# Fitting a helical minibinder to an acyl carrier protein

This site on an acyl carrier protein from Acidobacteriota poses a mixed chemical problem. Oily side chains, which favor burial, lie among asparagines and acidic residues, which are costly to remove from water without a polar partner. A binder has to accommodate both on one small surface.

Target sequence: MSESVSPEVLTRVLRTLAETQKLPFEQVTPEATFEQLNIDSLDGINILFALENEFDINIPDESARLVRNVRQLAEGVQKLINEKPAPAA

Starting binder: SSPAEQAAIRAEAGRLKRMLKFTHRHLRKLASLHEDNVKRVAELEASGAASEEEEEELETAKRNVKKLKRFMKGYKRLAKRLEREIAELEAQ

Modelled complex:
């Protein structure tokens, strides 16, 4: 239907990030920047790993470097989900 | 067990094997970053941090070494747990 991030994917990304960083869920909003959440580059690597497991995708490091807030992260995740090949038999 | 139960066990083992694969890849990435930061600490300490920028870099690298060790410890435990779970499922 849409190339933008679905509400379901967005919610799962927000939850995953909050759980990984041990942040109150209400503090993690789509507009929050990683700087505002005190997420450094190493935290980012852990977050990407958690997202790869949550969605069964591969997130290239170079794709993540361009992402500055949670919404952009969720949009990137959605794009990778959309590009994922059909499940292997 | 029934054929349906055996198929479910194989599917779950497959899922855990994929998760283990991701965990090993993550550990390799963390280990590489750890080695880079350990090397950088040694370089800056040996030559002396000559500038404010290099002093900040040294402190950051030290912090990274400590943080990466903690992350690696946790994910090594996860990998071991996954290996046991897979083995238990495949023994069924």
């Amino acid at each position: 239907m849409s190339e933008s991030v679905s509400p379901e994917v967005l919610t799962r990304v927000l939850r995953t990030l909050a759980e990984t960083q041990k942040l109150p869920f209400e503090q993690v909003t789509p507009e929050a920047t990683f700087e505002q959440l005190n997420i450094d580059s190493l935290d980012g690597i852990n977050i990407l790993f958690a997202l790869e497991n949550e969605f069964d995708i591969n997130i290239p490091d170079e794709s993540a470097r361009l992402v500055r807030n949670v919404r952009q992260l969720a949009e990137g995740v959605q794009k990778l989900i959309n590009e994922k090949p059909a499940p292997a038999a | 067990s029934s054929p349906a139960e055996q198929a479910a066990i194989r599917a779950e083992a497959g899922r855990l094997k994929r998760m283990l694969k991701f965990t090993h890849r993550h550990l390799r990435k963390l280990a590489s970053l750890h080695e880079d930061n350990v090397k950088r600490v040694a370089e800056l300490e040996a030559s002396g941090a000559a500038s404010e920028e290099e002093e900040e870099e040294l402190e950051t690298a030290k912090r990274n070494v400590k943080k990466l060790k903690r992350f690696m410890k946790g994910y090594k435990r996860l990998a071991k747990r996954l290996e046991r779970e897979i083995a238990e499922l495949e023994a069924q």

The binder has 92 residues and meets the target with two helices. Each variant is made from, and compared with, the best design so far, called the parent sequence. All structures and binding effects here come from computation, not experiment.

## R18Q and M19I

On binder helix 1, R18 grazes target D56 and M19 grazes target N53. What happens with glutamine and isoleucine in their places?

Prediction: The modelled interface deteriorates. Q18 has no lasting contact, I19 still brushes N53, and binder T23 loses its packing against target F49. Either replacement could be responsible.

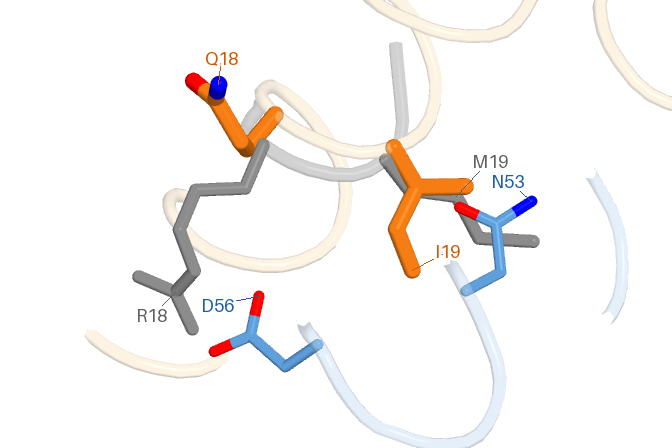
R18Q and M19I near target N53 and D56, with old side chains gray, new ones orange and target residues blue. In every panel, a dashed line is a polar contact in that particular model; the description keeps to bonds found in a majority of the models.

## H26L and F71Y

Binder H26, on helix 1, rests against target I45 and F49 and hydrogen-bonds to N46. Binder F71, on helix 2, covers target L42 and N46. How do leucine at 26 and tyrosine at 71 fare?

Prediction: The modelled interface deteriorates sharply, and no reliable binding arrangement emerges. Losing a polar ring or adding a hydroxyl could upset the fit around N46.

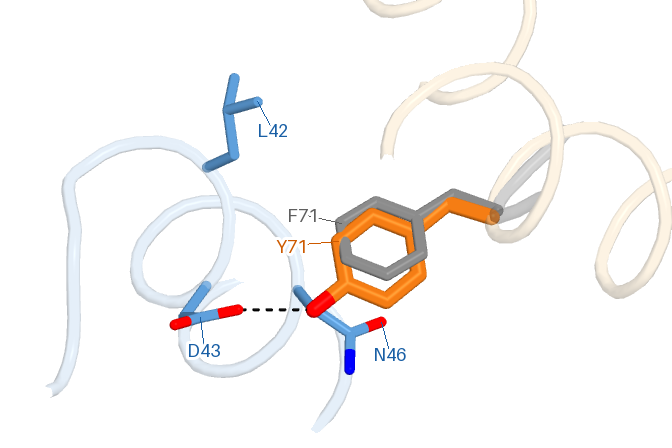
F71Y beside target L42, D43 and N46.

## K67R

On binder helix 2, K67 forms salt bridges with target D40 and D43 and lies against L42. Does it matter if arginine supplies the charge?

Prediction: The modelled interface improves, and K67R enters the parent sequence. R67 keeps the same partners, while binder H26 gains packing against target N46. Arginine's broad guanidinium group may span the acidic side chains more comfortably than lysine's amine.

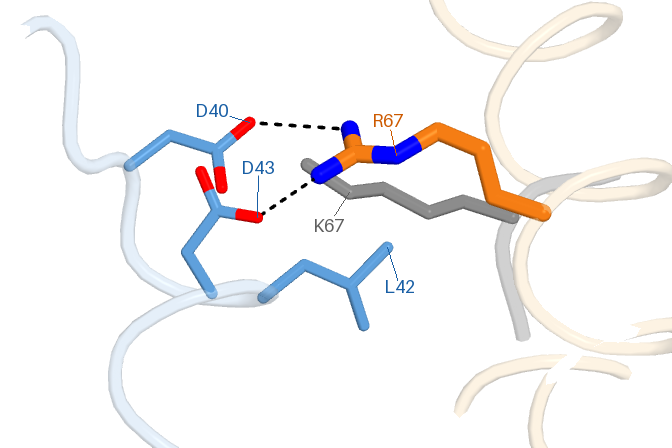
K67R with target D40, L42 and D43.

## H26L

Binder H26 now nestles against target I45, N46 and F49, still hydrogen-bonding to N46. What does leucine do here on its own?

Prediction: A large deterioration of the modelled interface follows. L26 retains only F49, although binder Y75 picks up a hydrogen bond to N46. Histidine probably suits this mixed surface because it can both pack and hydrogen-bond, whereas leucine can only pack.

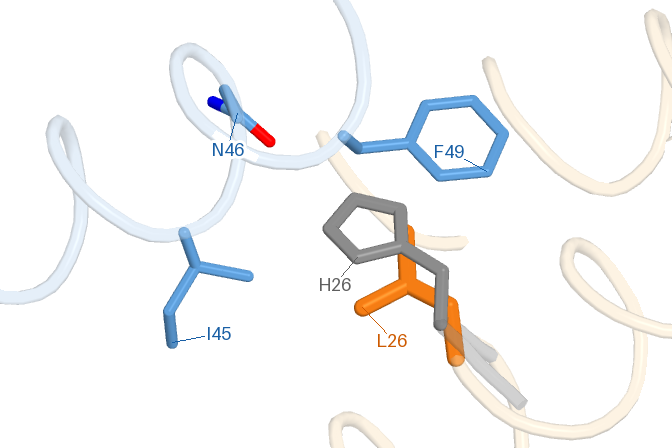
H26L with target I45, N46 and F49.

## R18K and L68Y

In the current parent sequence, R18 forms a salt bridge with target D56, and L68 on helix 2 touches target L42. What comes of lysine at 18 and tyrosine at 68?

Prediction: The modelled interface deteriorates severely, and the binder cannot be placed with confidence. Tyrosine may crowd L42, or lysine may substitute poorly for arginine, but there are no dependable contacts to judge by.

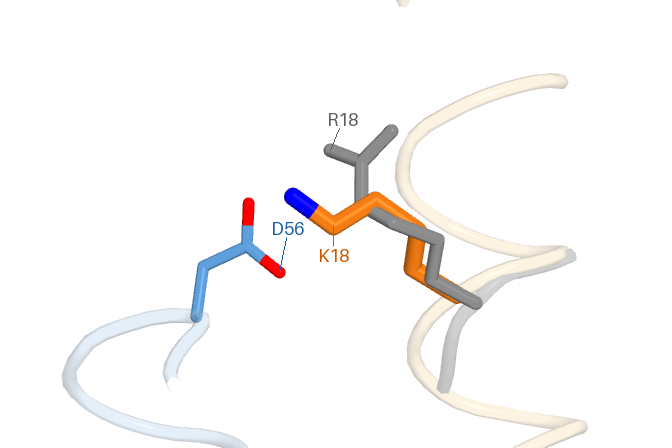
R18K near target D56, with the variant laid onto the earlier design's pose.

## R18K and L68M

Binder R18, the partner of target D56, again becomes lysine, while L68, against target L42, becomes flexible methionine. How does this pairing do?

Prediction: Here too the modelled interface deteriorates greatly. K18 keeps the salt bridge and M68 still meets L42, but binder N64 loses touch with L42. That modest change does not readily explain so large an effect.

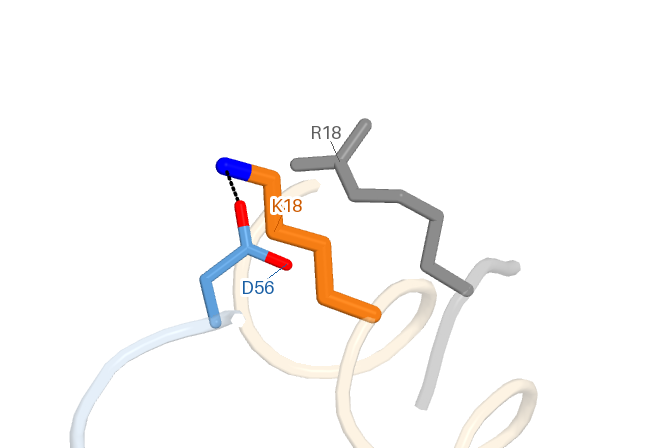
R18K beside target D56.

## R70E and F71W

On binder helix 2, R70 has no consistent target partner, while F71 covers target L42 and N46. What follows from glutamate at 70 and tryptophan at 71?

Prediction: The modelled interface improves, and both replacements are carried forward. W71 covers the same residues, E70 remains unpaired with the target, and binder R25 gains a hydrogen bond to target N58. The larger ring plausibly fills the space better, though the charge reversal may also contribute.

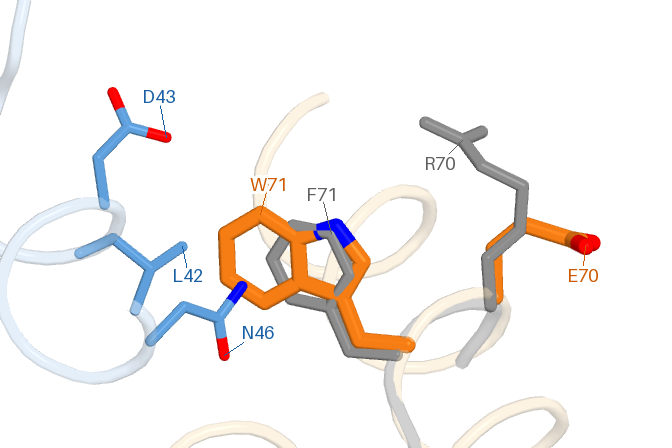
R70E and F71W with target L42, D43 and N46.

## R18M and R25L

Along binder helix 1, R18 pairs with target D56, while R25 pairs with target E52 and hydrogen-bonds to N58. What if nonpolar methionine and leucine replace these arginines?

Prediction: The modelled interface deteriorates. Neither new residue holds a target contact, and binder T23 loses target F49. Removing positive charge opposite an acidic patch is a likely cause, with each position's share unresolved.

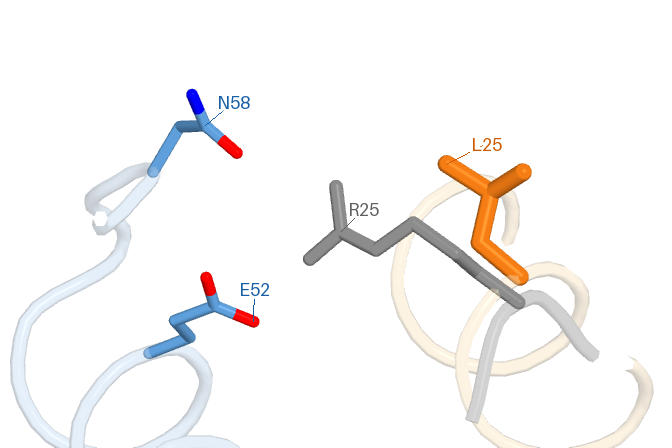
R25L near target E52 and N58.

## W71N

Binder W71 lies across target L42 and N46. How does a small, polar asparagine compare?

Prediction: With asparagine, the modelled interface deteriorates. N71 hydrogen-bonds to N46, but the ring's packing disappears, as does that of binder N64 against L42 and binder Y75 against N46. Broad coverage seems to be worth more here than the new hydrogen bond.

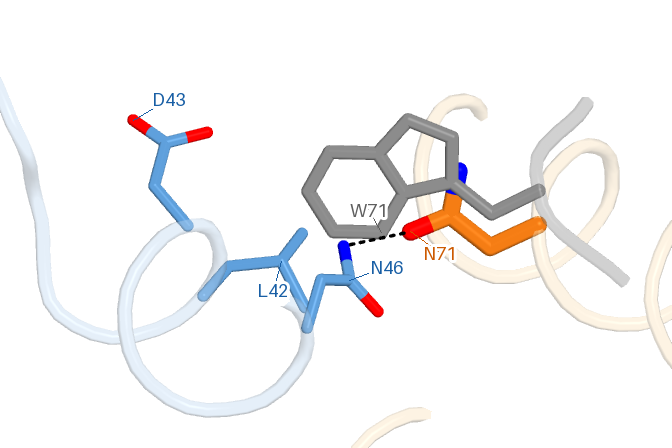
W71N with target L42, D43 and N46.

## F22I and L33E

On binder helix 1, F22 sits against target F49, E52 and N53, and L33 skims target L42 and I45. What do isoleucine at 22 and glutamate at 33 bring?

Prediction: The modelled interface deteriorates steeply, leaving no trustworthy placement of the binder. Isoleucine lacks the ring's flat face, and glutamate puts a negative charge near oily residues on an acidic target. Either could be the cause.

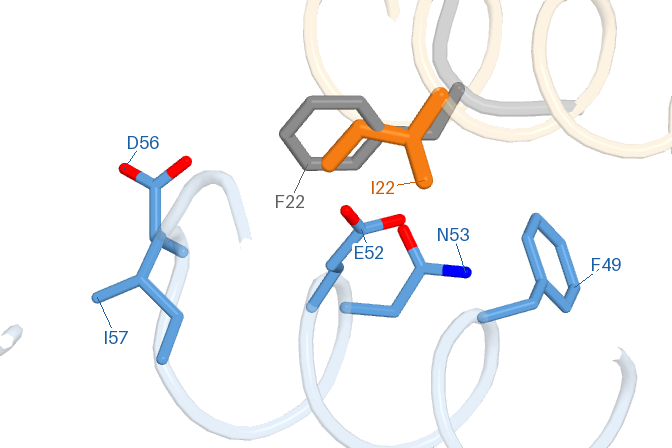
F22I with target F49, E52, N53, D56 and I57, the variant superimposed on the earlier design's pose.

## R25S

Binder R25 makes a salt bridge to target E52 and a hydrogen bond to N58. What happens when it shrinks to serine?

Prediction: The modelled interface holds about level, and the parent sequence keeps R25. S25 makes no persistent contact, so the arginine's bonds may gain little over interactions with water. This hints that R18M mattered in the earlier pairing with R25L, although serine and leucine need not behave alike.

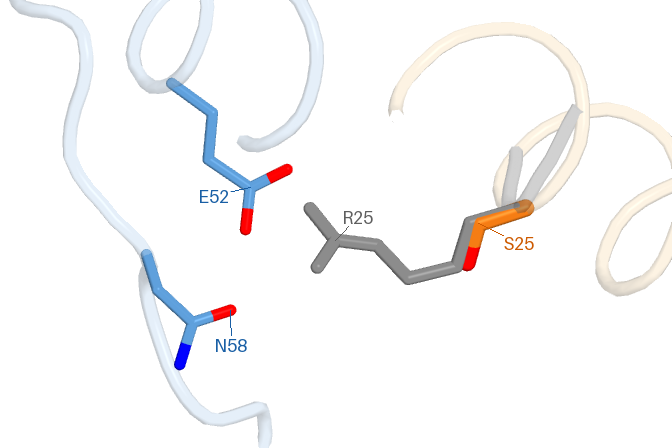
R25S near target E52 and N58.

## M19A and T23W

On binder helix 1, M19 just reaches target N53, and T23 leans on target F49. What is the effect of alanine at 19 and tryptophan at 23?

Prediction: The pair makes the modelled interface deteriorate sharply. A19 still grazes N53 and W23 still meets F49, so the contacts offer no explanation. Tryptophan may be too bulky for threonine's space, but its effect is not isolated.

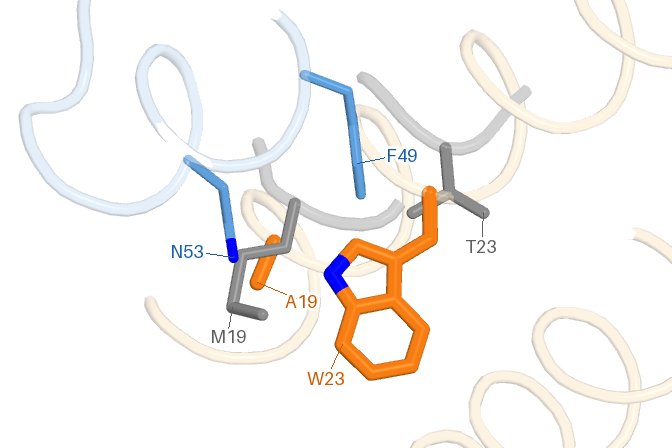
M19A and T23W with target F49 and N53.

## N64R and R67K

N64 on binder helix 2 touches target L42, as does R67, which also bridges target D40 and D43. What if 64 becomes arginine and 67 returns to lysine?

Prediction: The modelled interface deteriorates. R64 takes over D40 and touches L42, while K67 keeps only D43. Dividing the job appears less effective, consistent with the earlier preference for arginine at 67.

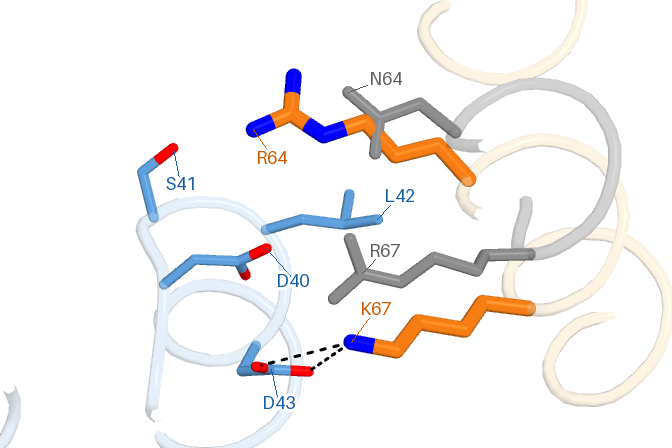
N64R and R67K with target D40, S41, L42 and D43.

## N64Y

Binder N64 is a polar residue resting on oily target L42. How does tyrosine fare there?

Prediction: The result is a deterioration of the modelled interface. Y64 meets L42 and finds no additional partner. The contacts leave the reason unclear.

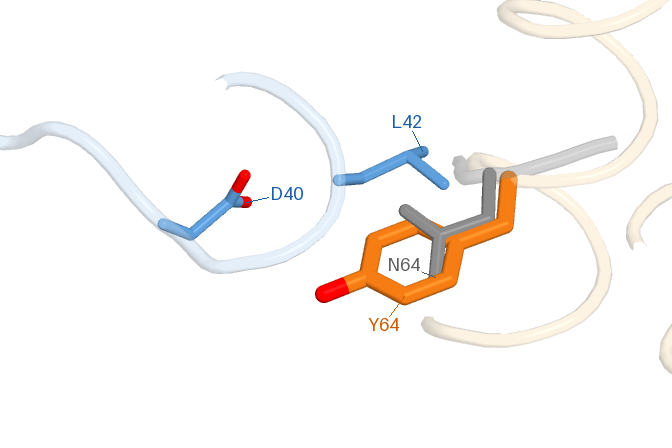
N64Y beside target D40 and L42.

## L30F and Y75K

L30 on binder helix 1 lightly brushes target I45 and N46. Y75 on helix 2 lies against target N46 and F49 and hydrogen-bonds to N46. What happens with phenylalanine at 30 and lysine at 75?

Prediction: The modelled interface improves, and both replacements join the parent sequence. F30 now covers N46 and F49, while K75 only skims target F49 and N53. Binder F22 gains packing against target I57 and N58, and binder T23 leaves F49. Binder H26 gives up I45 and switches its hydrogen bond from N46 to target E52.

In effect, the aromatic ring over this patch now comes from the other helix. That may let helix 1 settle more favorably, though the credit belongs to the pair.

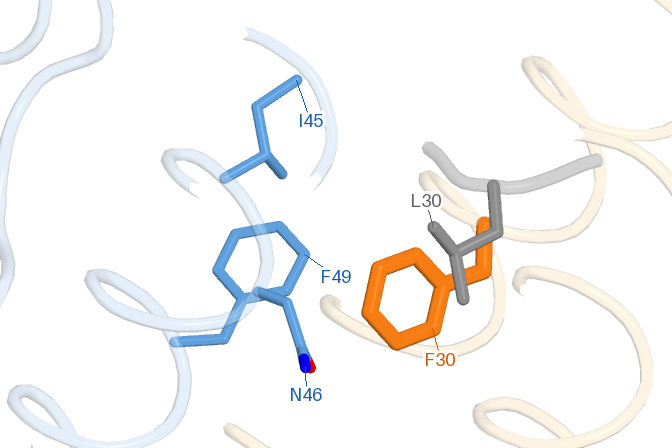
L30F with target I45, N46 and F49.

## R18K and L68F

Binder R18 still pairs with target D56, and L68 still meets target L42. How do lysine at 18 and phenylalanine at 68 behave in this setting?

Prediction: The modelled interface deteriorates heavily. K18 keeps the salt bridge and packs against D56, F68 touches L42, and binder F22 loses target N58. Position 68 may need leucine's shape, but every replacement there comes with R18K, so the effects cannot be separated.

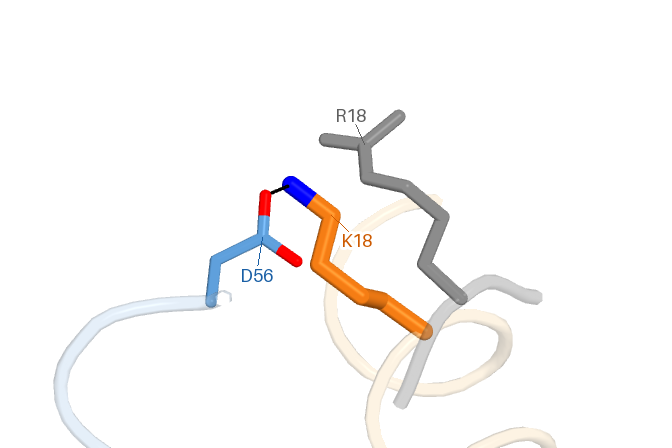
R18K next to target D56.

## M19Q and E53D

Binder M19 makes glancing contact with target N53, while the binder's own E53, on helix 2, has no regular target partner. What do glutamine at 19 and aspartate at 53 change?

Prediction: The modelled interface is about as good as before, so neither replacement is kept. Q19 packs against target N53 and hydrogen-bonds to its side chain and backbone, and binder K75 also bonds to it. Binder D53 stays unengaged, and F22 loses target N58. That loss and the cost of shedding water may offset the new bonds.

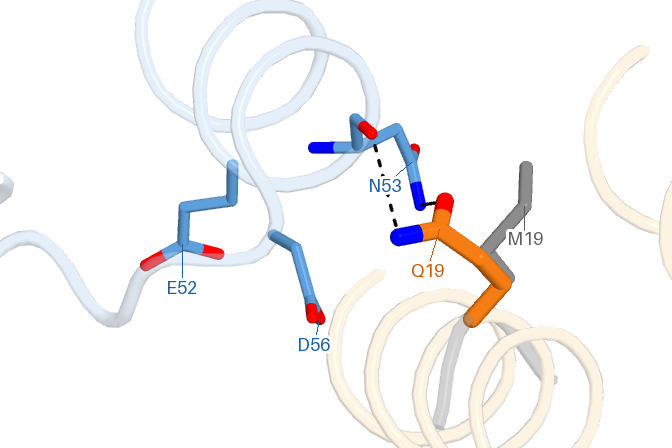
M19Q with target E52, N53 and D56.

## The design with L30F, K67R, R70E, F71W and Y75K

The best design overall is the one produced by adding L30F and Y75K to K67R, R70E and F71W. Its modelled interface improves greatly on the starting one and is predicted with confidence.

Final binder: SSPAEQAAIRAEAGRLKRMLKFTHRHLRKFASLHEDNVKRVAELEASGAASEEEEEELETAKRNVKRLKEWMKGKKRLAKRLEREIAELEAQ

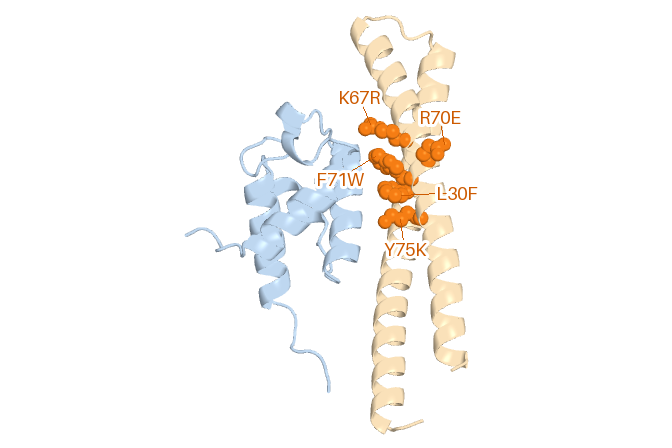
The whole final complex, with the target pale blue, the binder pale orange and side chains that differ from the start as orange spheres.

## What this target wants from a binder

The predictions favor aromatic cover along the target's helical face. Binder W71 lies over target L42 and N46, F30 over N46 and F49, and F22 over E52 and the loop from D56 to N58. Among them, binder H26 supplies a polar ring that touches target F49 and hydrogen-bonds to E52. Single replacements support H26 and W71 directly, while the evidence for F22 and F30 comes from pairs.

At the acidic ends of the site, the predictions favor arginine: binder R67 for target D40 and D43 and, less certainly, binder R18 for target D56. Binder R25 can become serine at little predicted cost, and extra hydrogen bonds to target N53 bring no evident gain.

Around target L42, the binder's modestly sized N64 and L68 remain the favored choices. The binder replacements to avoid, by these predictions, are leucine at 26, asparagine at 71 and tyrosine at 64. Large rings at 23 or 68 and an acid at 33 are also suspect, though each appears only alongside another replacement.